How can a small protein grip a surface where oily side chains lie among charged ones? That was the problem posed by this site on the head-to-tail stopper from Micrococcales, where aromatic rings and leucines sat beside several carboxylates and a lysine. Covering the nonpolar groups risks stripping water from their polar neighbours.

The target sequence, possibly one domain of the protein, was: MSELDDFYVHTVTVETLTGTDGYGRELFAAPVILTPPDTGVFVEQKRRMVRDANGAEVISESTVYGRPEAADLFLPGSRVTYRGATSHVLTVALNDSGDLELPDHIQVALT

The starting design, a 65-residue minibinder, was: HRSYDLLLEPIPAEIDGEDVIPARVRIRDEDGNRSVIVFRWFDDFLDFLEGLARTANVRFVRHLN

Structure prediction before any mutation:
């Protein structure tokens, strides 16, 4: 149980990028629904500049905050659907601050 | 160093169904003084918690009388 649990009021569907086939087509895992109260997230629709894996600056249109246990679902390139709109994961950050006694969370930048 | 009790409260969506003010932090210090800070953006709220925890002892509470 995290002090942030009451903030995770949004539902998303995640299709994790699992690889590419021999023709370069992206392969996605079966959809996983993350929903309150147990697995919900908080979606913040705020444009931010982020750096992708290549160091290029890109615009992120929204951010997903959630529980650390969900980090592996949000691999870069994964599809995230929120309120009928689908975006892709740009970056995933795991914020673990155990020595500061702050609530752990993930921060996922979406296209 | 100083110690604070923090109560973290989500705020219901206000403007056009958007969650524009996601967090209210109610604070009680060692002397019993109280304050309230409201954050429009979740990232600013999380930054505040981190900054306070680096300079003070923070305890998260379920109730603040």
């Amino acid at each position: 149980m995290s002090e942030l649990d009451d903030f995770y009021v949004h539902t998303v569907t995640v299709e994790t990028l699992t690889g590419t086939d021999g023709y370069g087509r992206e392969l996605f895992a079966a959809p996983v629904i993350l929903t309150p109260p147990d697995t919900g997230v908080f979606v913040e629709q705020k444009r931010r500049m982020v750096r992708d894996a290549n160091g290029a600056e890109v615009i992120s249109e929204s951010t997903v905050y959630g529980r650390p246990e969900a980090a592996d679902l949000f691999l870069p390139g994964s599809r995230v659907t929120y309120r009928g709109a689908t975006s892709h994961v740009l970056t995933v950050a795991l914020n673990d601050s155990g020595d500061l006694e702050l609530p752990d969370h993930i921060q996922v930048a979406l296209t | 160093h100083r110690s604070y009790d923090l109560l973290l409260e989500p705020i219901p969506a206000e403007i056009d169904g958007e969650d524009v003010i996601p967090a209210r932090v109610r604070i009680r210090d060692e002397d019993g003084n109280r304050s309230v800070i409201v954050f429009r953006w979740f990232d600013d709220f999380l930054d505040f918690l981190e900054g306070l925890a680096r300079t003070a002892n923070v305890r998260f509470v379920r109730h603040l009388n």

All structures and binding outcomes described here were computed, not measured. Each variant was made from the best design so far and compared with it.

The first swap, p.Phe42Pro, gave a far poorer predicted binder. In the binder's first helix, Phe42 had rested against the target's Phe7, Phe42 and Tyr65 and made a backbone hydrogen bond to target Glu44. With proline, no reliable bound arrangement emerged. Proline has neither an aromatic ring nor a backbone NH, and either absence could have mattered.

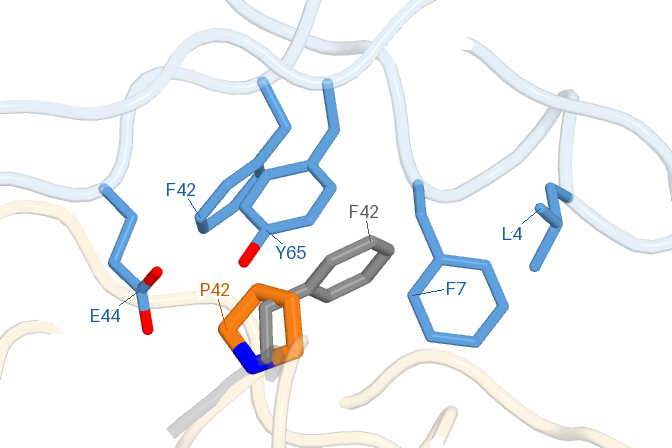
The p.Phe42Pro swap, with the old side chain in gray, the new one in orange, and target Leu4, Phe7, Phe42, Glu44 and Tyr65 in blue. Each close-up shows one of several predicted models, with close polar atoms joined by dashes; the description keeps to bonds found in a majority of the models.

With p.Phe42Lys, predicted affinity was also far lower, and the binder could not be placed with confidence. Lysine keeps the backbone NH, so the simplest reading of both variants was that the target's aromatic cluster needed a large nonpolar partner.

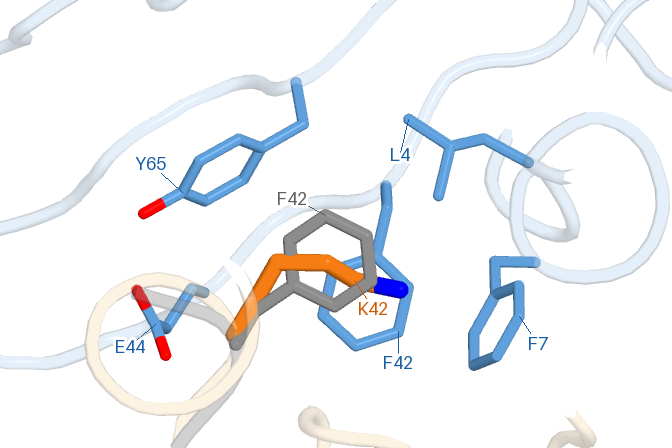
The p.Phe42Lys swap beside target Leu4, Phe7, Phe42, Glu44 and Tyr65.

The pair p.Pro10Arg/p.Ala53Tyr underperformed in silico. On the binder's first strand, Pro10 had touched target Asp6 and Phe7, whereas arginine lay against Phe7 and Val9. In the helix, Ala53 had met target Leu100 and Leu102; tyrosine kept Leu102 but traded Leu100 for Glu101, hydrogen bonding to its backbone. Binder Phe60 also lost target Leu102. Reduced leucine packing may have outweighed the new contacts, though neither swap could be blamed alone.

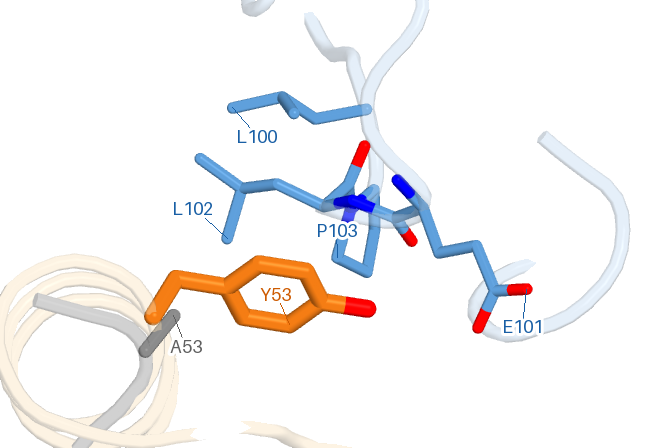
The p.Ala53Tyr swap with target Leu100, Glu101, Leu102 and Pro103.

Next, p.Asp43Gln/p.Val58Arg brought a large predicted loss. The binder's helical Asp43 had formed a salt bridge with target Lys46 while sitting near the like charge of target Glu44, and Val58, on the fourth strand, had only grazed target Glu101. The variant gave no trustworthy complex, so the two effects could not be separated.

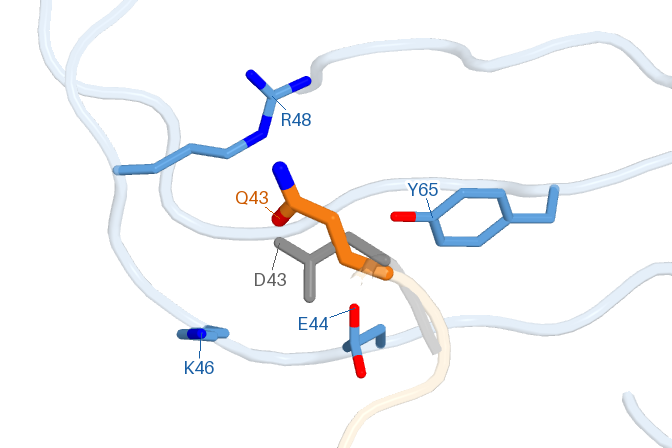
The p.Asp43Gln swap with target Glu44, Lys46, Arg48 and Tyr65.

At the same positions, p.Asp43Ser/p.Val58Ile outperformed the starting design in silico and became the best design so far. Ser43 gave up the salt bridge but hydrogen bonded to target Glu44 through both backbone and side chain, while Ile58 merely brushed target Leu102. Replacing a repelling carboxylate with a small hydroxyl was the likelier source of the gain, although serine was never tested alone.

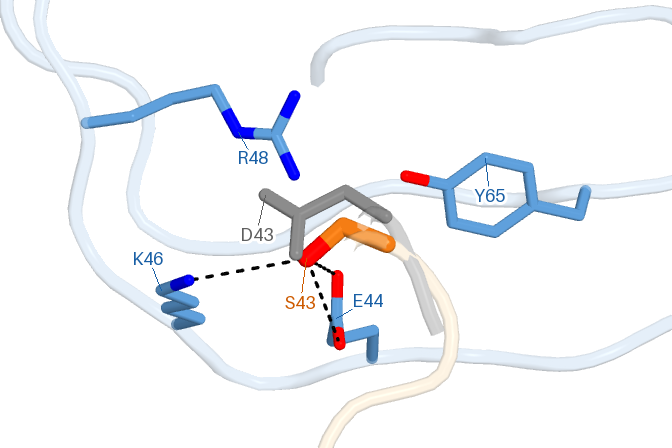
The p.Asp43Ser swap with target Glu44, Lys46, Arg48 and Tyr65.

The swap p.Phe45Met gave a predicted gain and was carried forward. In the binder's helix, phenylalanine had contacted target Leu4 and Phe7, and methionine kept only Phe7. However, binder Phe42 now reached target Leu4, and binder Asp44 formed a salt bridge with target Lys46. A slimmer, more flexible side chain may have let its neighbours settle against the target.

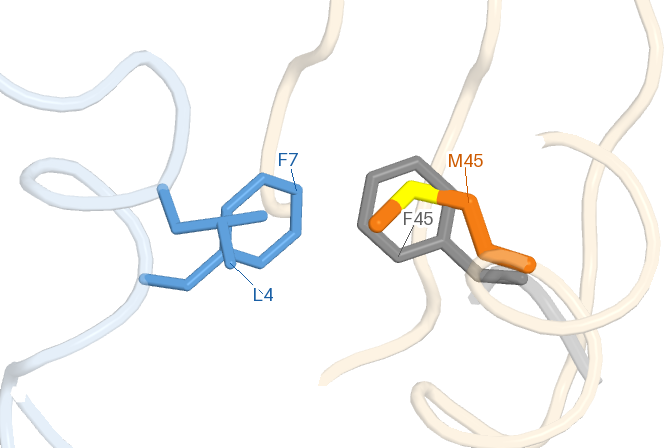
The p.Phe45Met swap beside target Leu4 and Phe7.

With p.Leu8Lys, the design became a far poorer predicted binder. Leu8, on the binder's first strand, had leaned on target Phe7, and the lysine variant found no convincing binding mode. The cost of burying a charge beside that ring was a plausible cause.

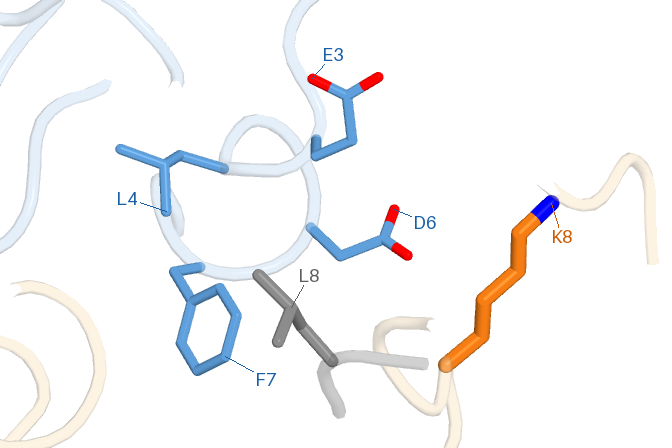
The p.Leu8Lys variant laid onto the earlier design's pose, with target Glu3, Leu4, Asp6 and Phe7.

Back in the helix, p.Ser43Tyr underperformed by a wide margin in silico. Tyrosine retained the backbone hydrogen bond to target Glu44 but not the side-chain one, and the bridge from binder Asp44 to target Lys46 disappeared. Its hydroxyl, carried at the end of a bulky ring, presumably could not stand in for that of serine.

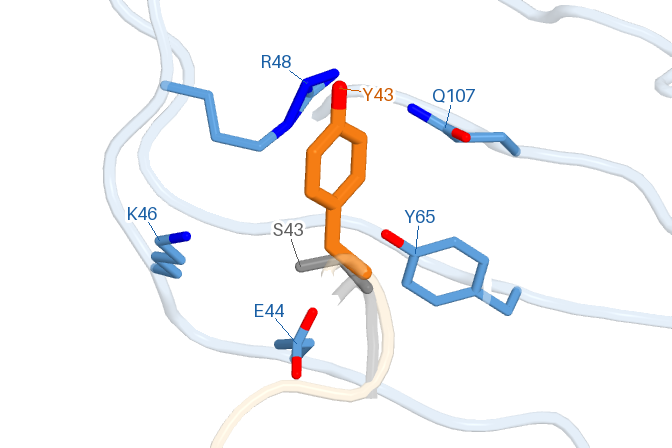
The p.Ser43Tyr swap with target Glu44, Lys46, Arg48, Tyr65 and Gln107.

For p.Ile15Val, predicted affinity was lower. Neither residue at this first-strand position made a lasting contact with the target, so the interface offered no explanation.

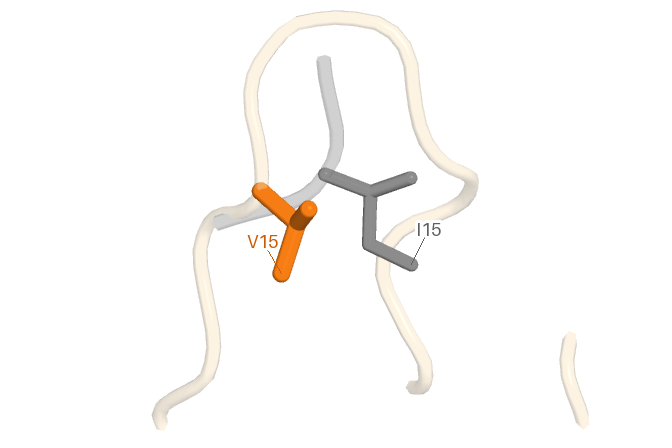
The p.Ile15Val swap, with no target residue near enough to draw.

The swap p.Pro10Phe produced a predicted loss. Phenylalanine preserved proline's contacts with target Asp6 and Phe7 and added Val9, while binder Asp19 gained a hydrogen bond to target Tyr82. These additions did not account for the result; perhaps proline's rigidity helped shape the strand.

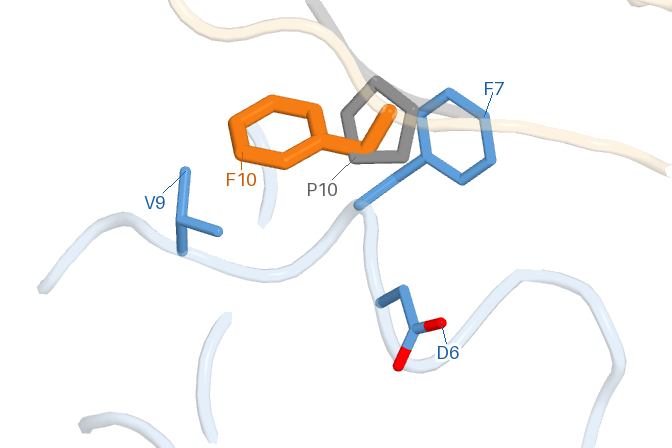
The p.Pro10Phe swap beside target Asp6, Phe7 and Val9.

On the binder's second strand, p.Pro22Leu yielded a better predicted binder, which became the best design so far. Proline had made no persistent target contact, and leucine only skimmed target Phe7. So light a touch explained little, and an effect on the strand itself, which gained a backbone NH, remained a guess.

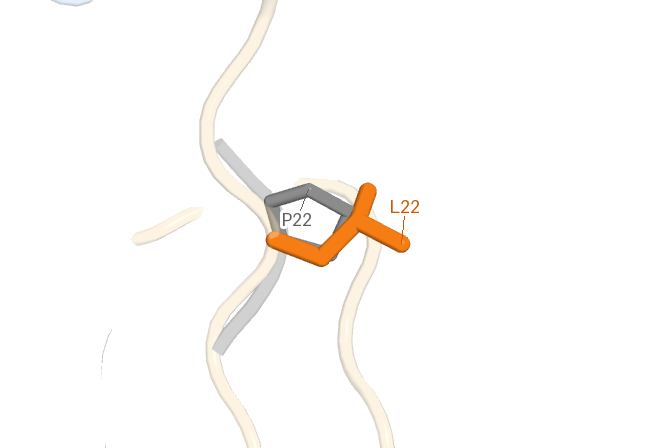
The p.Pro22Leu swap, with no target residue close enough to be shown.

The combination p.Ala23Ser/p.Glu50Ala left predicted affinity about the same and was not kept. On the second strand, serine sat against target Phe7 as alanine had. In the helix, Glu50 had lain along target Leu102, which alanine scarcely reached. Either both swaps were mild or their effects cancelled.

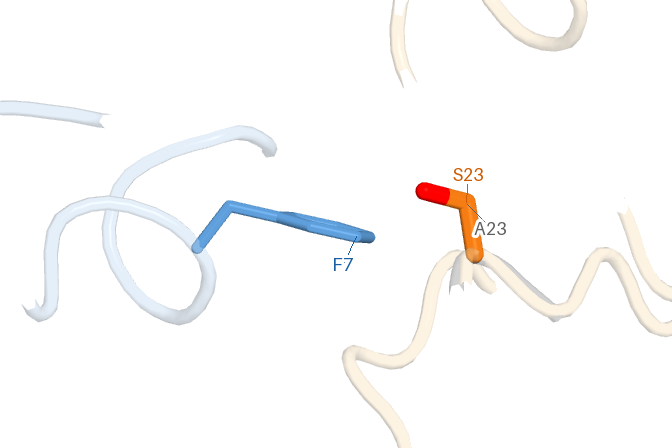
The p.Ala23Ser swap beside target Phe7.

The variant p.Leu8Asp showed a large predicted loss. Where leucine had covered target Phe7, aspartate left the complex without a dependable pose. Nearby target carboxylates may have repelled it, but since lysine had also fared badly, the loss of nonpolar packing was the more general explanation.

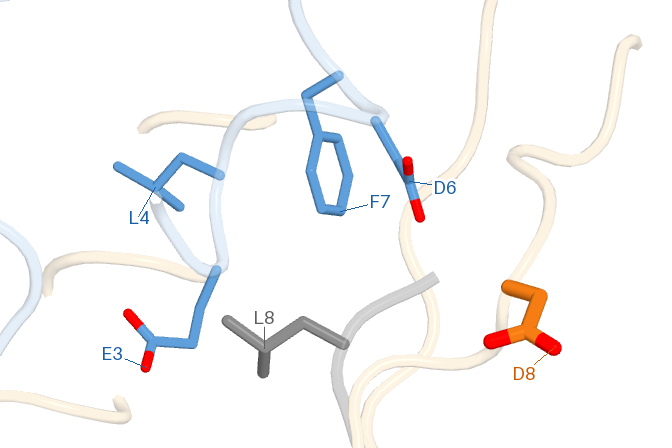
The p.Leu8Asp variant laid onto the earlier design's pose, with target Glu3, Leu4, Asp6 and Phe7.

The pair p.Ala23Pro/p.Gly51Ala came out roughly level in silico, leaving the best design so far in place. Proline maintained the contact with target Phe7, and binder position 51, in the helix, had no steady target partner before or after. The bridge between binder Asp44 and target Lys46 was lost, which suggested that it was dispensable.

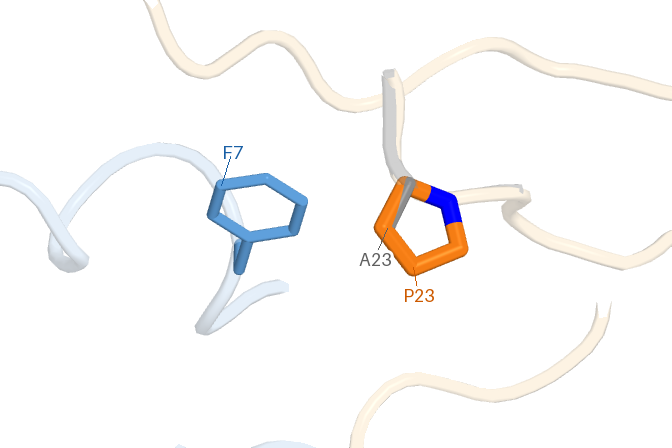
The p.Ala23Pro swap beside target Phe7.

With p.Glu9Gln, predicted affinity was essentially unchanged, and the swap was set aside. Both side chains at this first-strand position only glanced off target Phe7, so the charge seemed to matter little.

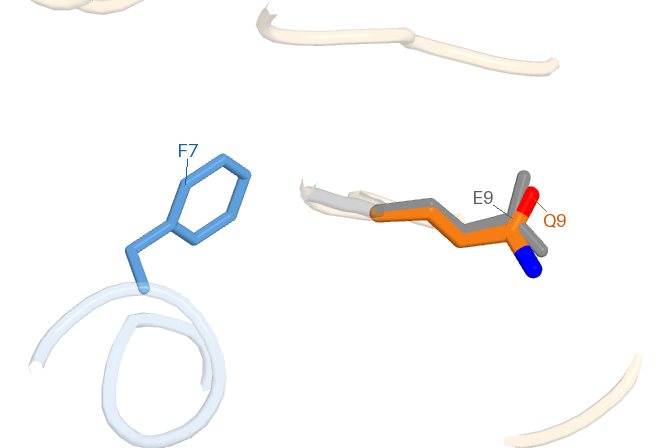
The p.Glu9Gln swap with target Phe7.

The swap p.Arg26His made no appreciable difference in silico and was not retained. That fitted a second-strand position where neither arginine nor histidine engaged the target consistently.

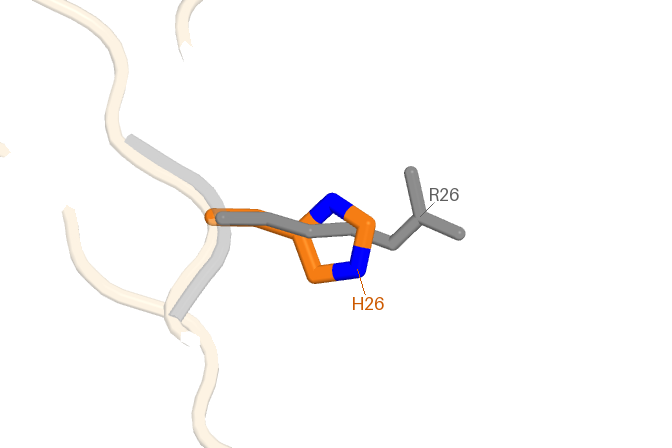
The p.Arg26His swap, with no target residue within drawing range.

The best design overall carried p.Pro22Leu/p.Asp43Ser/p.Phe45Met/p.Val58Ile. It was a far better predicted binder than the start, with a confidently modelled interface.

Its sequence was: HRSYDLLLEPIPAEIDGEDVILARVRIRDEDGNRSVIVFRWFSDMLDFLEGLARTANIRFVRHLN

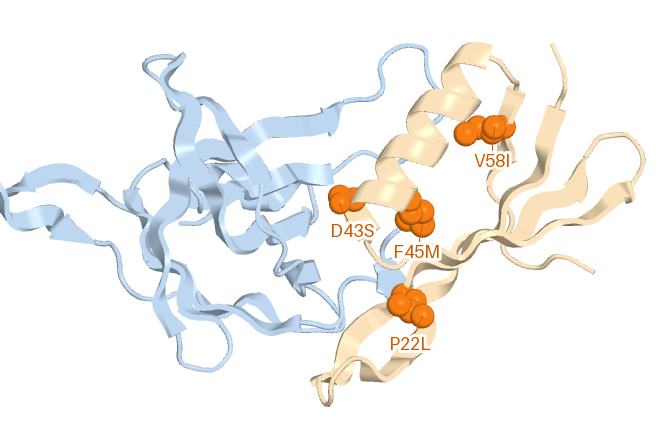
The whole final complex, with the target in pale blue, the binder in pale orange, and side chains that differ from the start as orange spheres.

The predictions favored a nonpolar cradle around target Phe7, built from binder Leu8, Pro10, Ala23, Phe42 and Met45. Within it, they preferred phenylalanine at 42, leucine at 8, proline at 10 and methionine over phenylalanine at 45, while 23 accepted serine or proline in paired swaps. The modelled packing extended through binder Ile21 to target Val9 and Phe42, and through binder Leu46 to target Leu4, Tyr65 and His105. Binder Glu50, Ala53 and Phe60 covered the loop around target Leu102.

At the polar edge, beside binder Trp41, the predictions favored a small, neutral hydrogen-bonding residue at binder position 43 to meet target Glu44. They argued against charge at binder position 8, lysine or proline at 42 and a bulky ring at 43, and against enlarging a side chain merely to add contacts.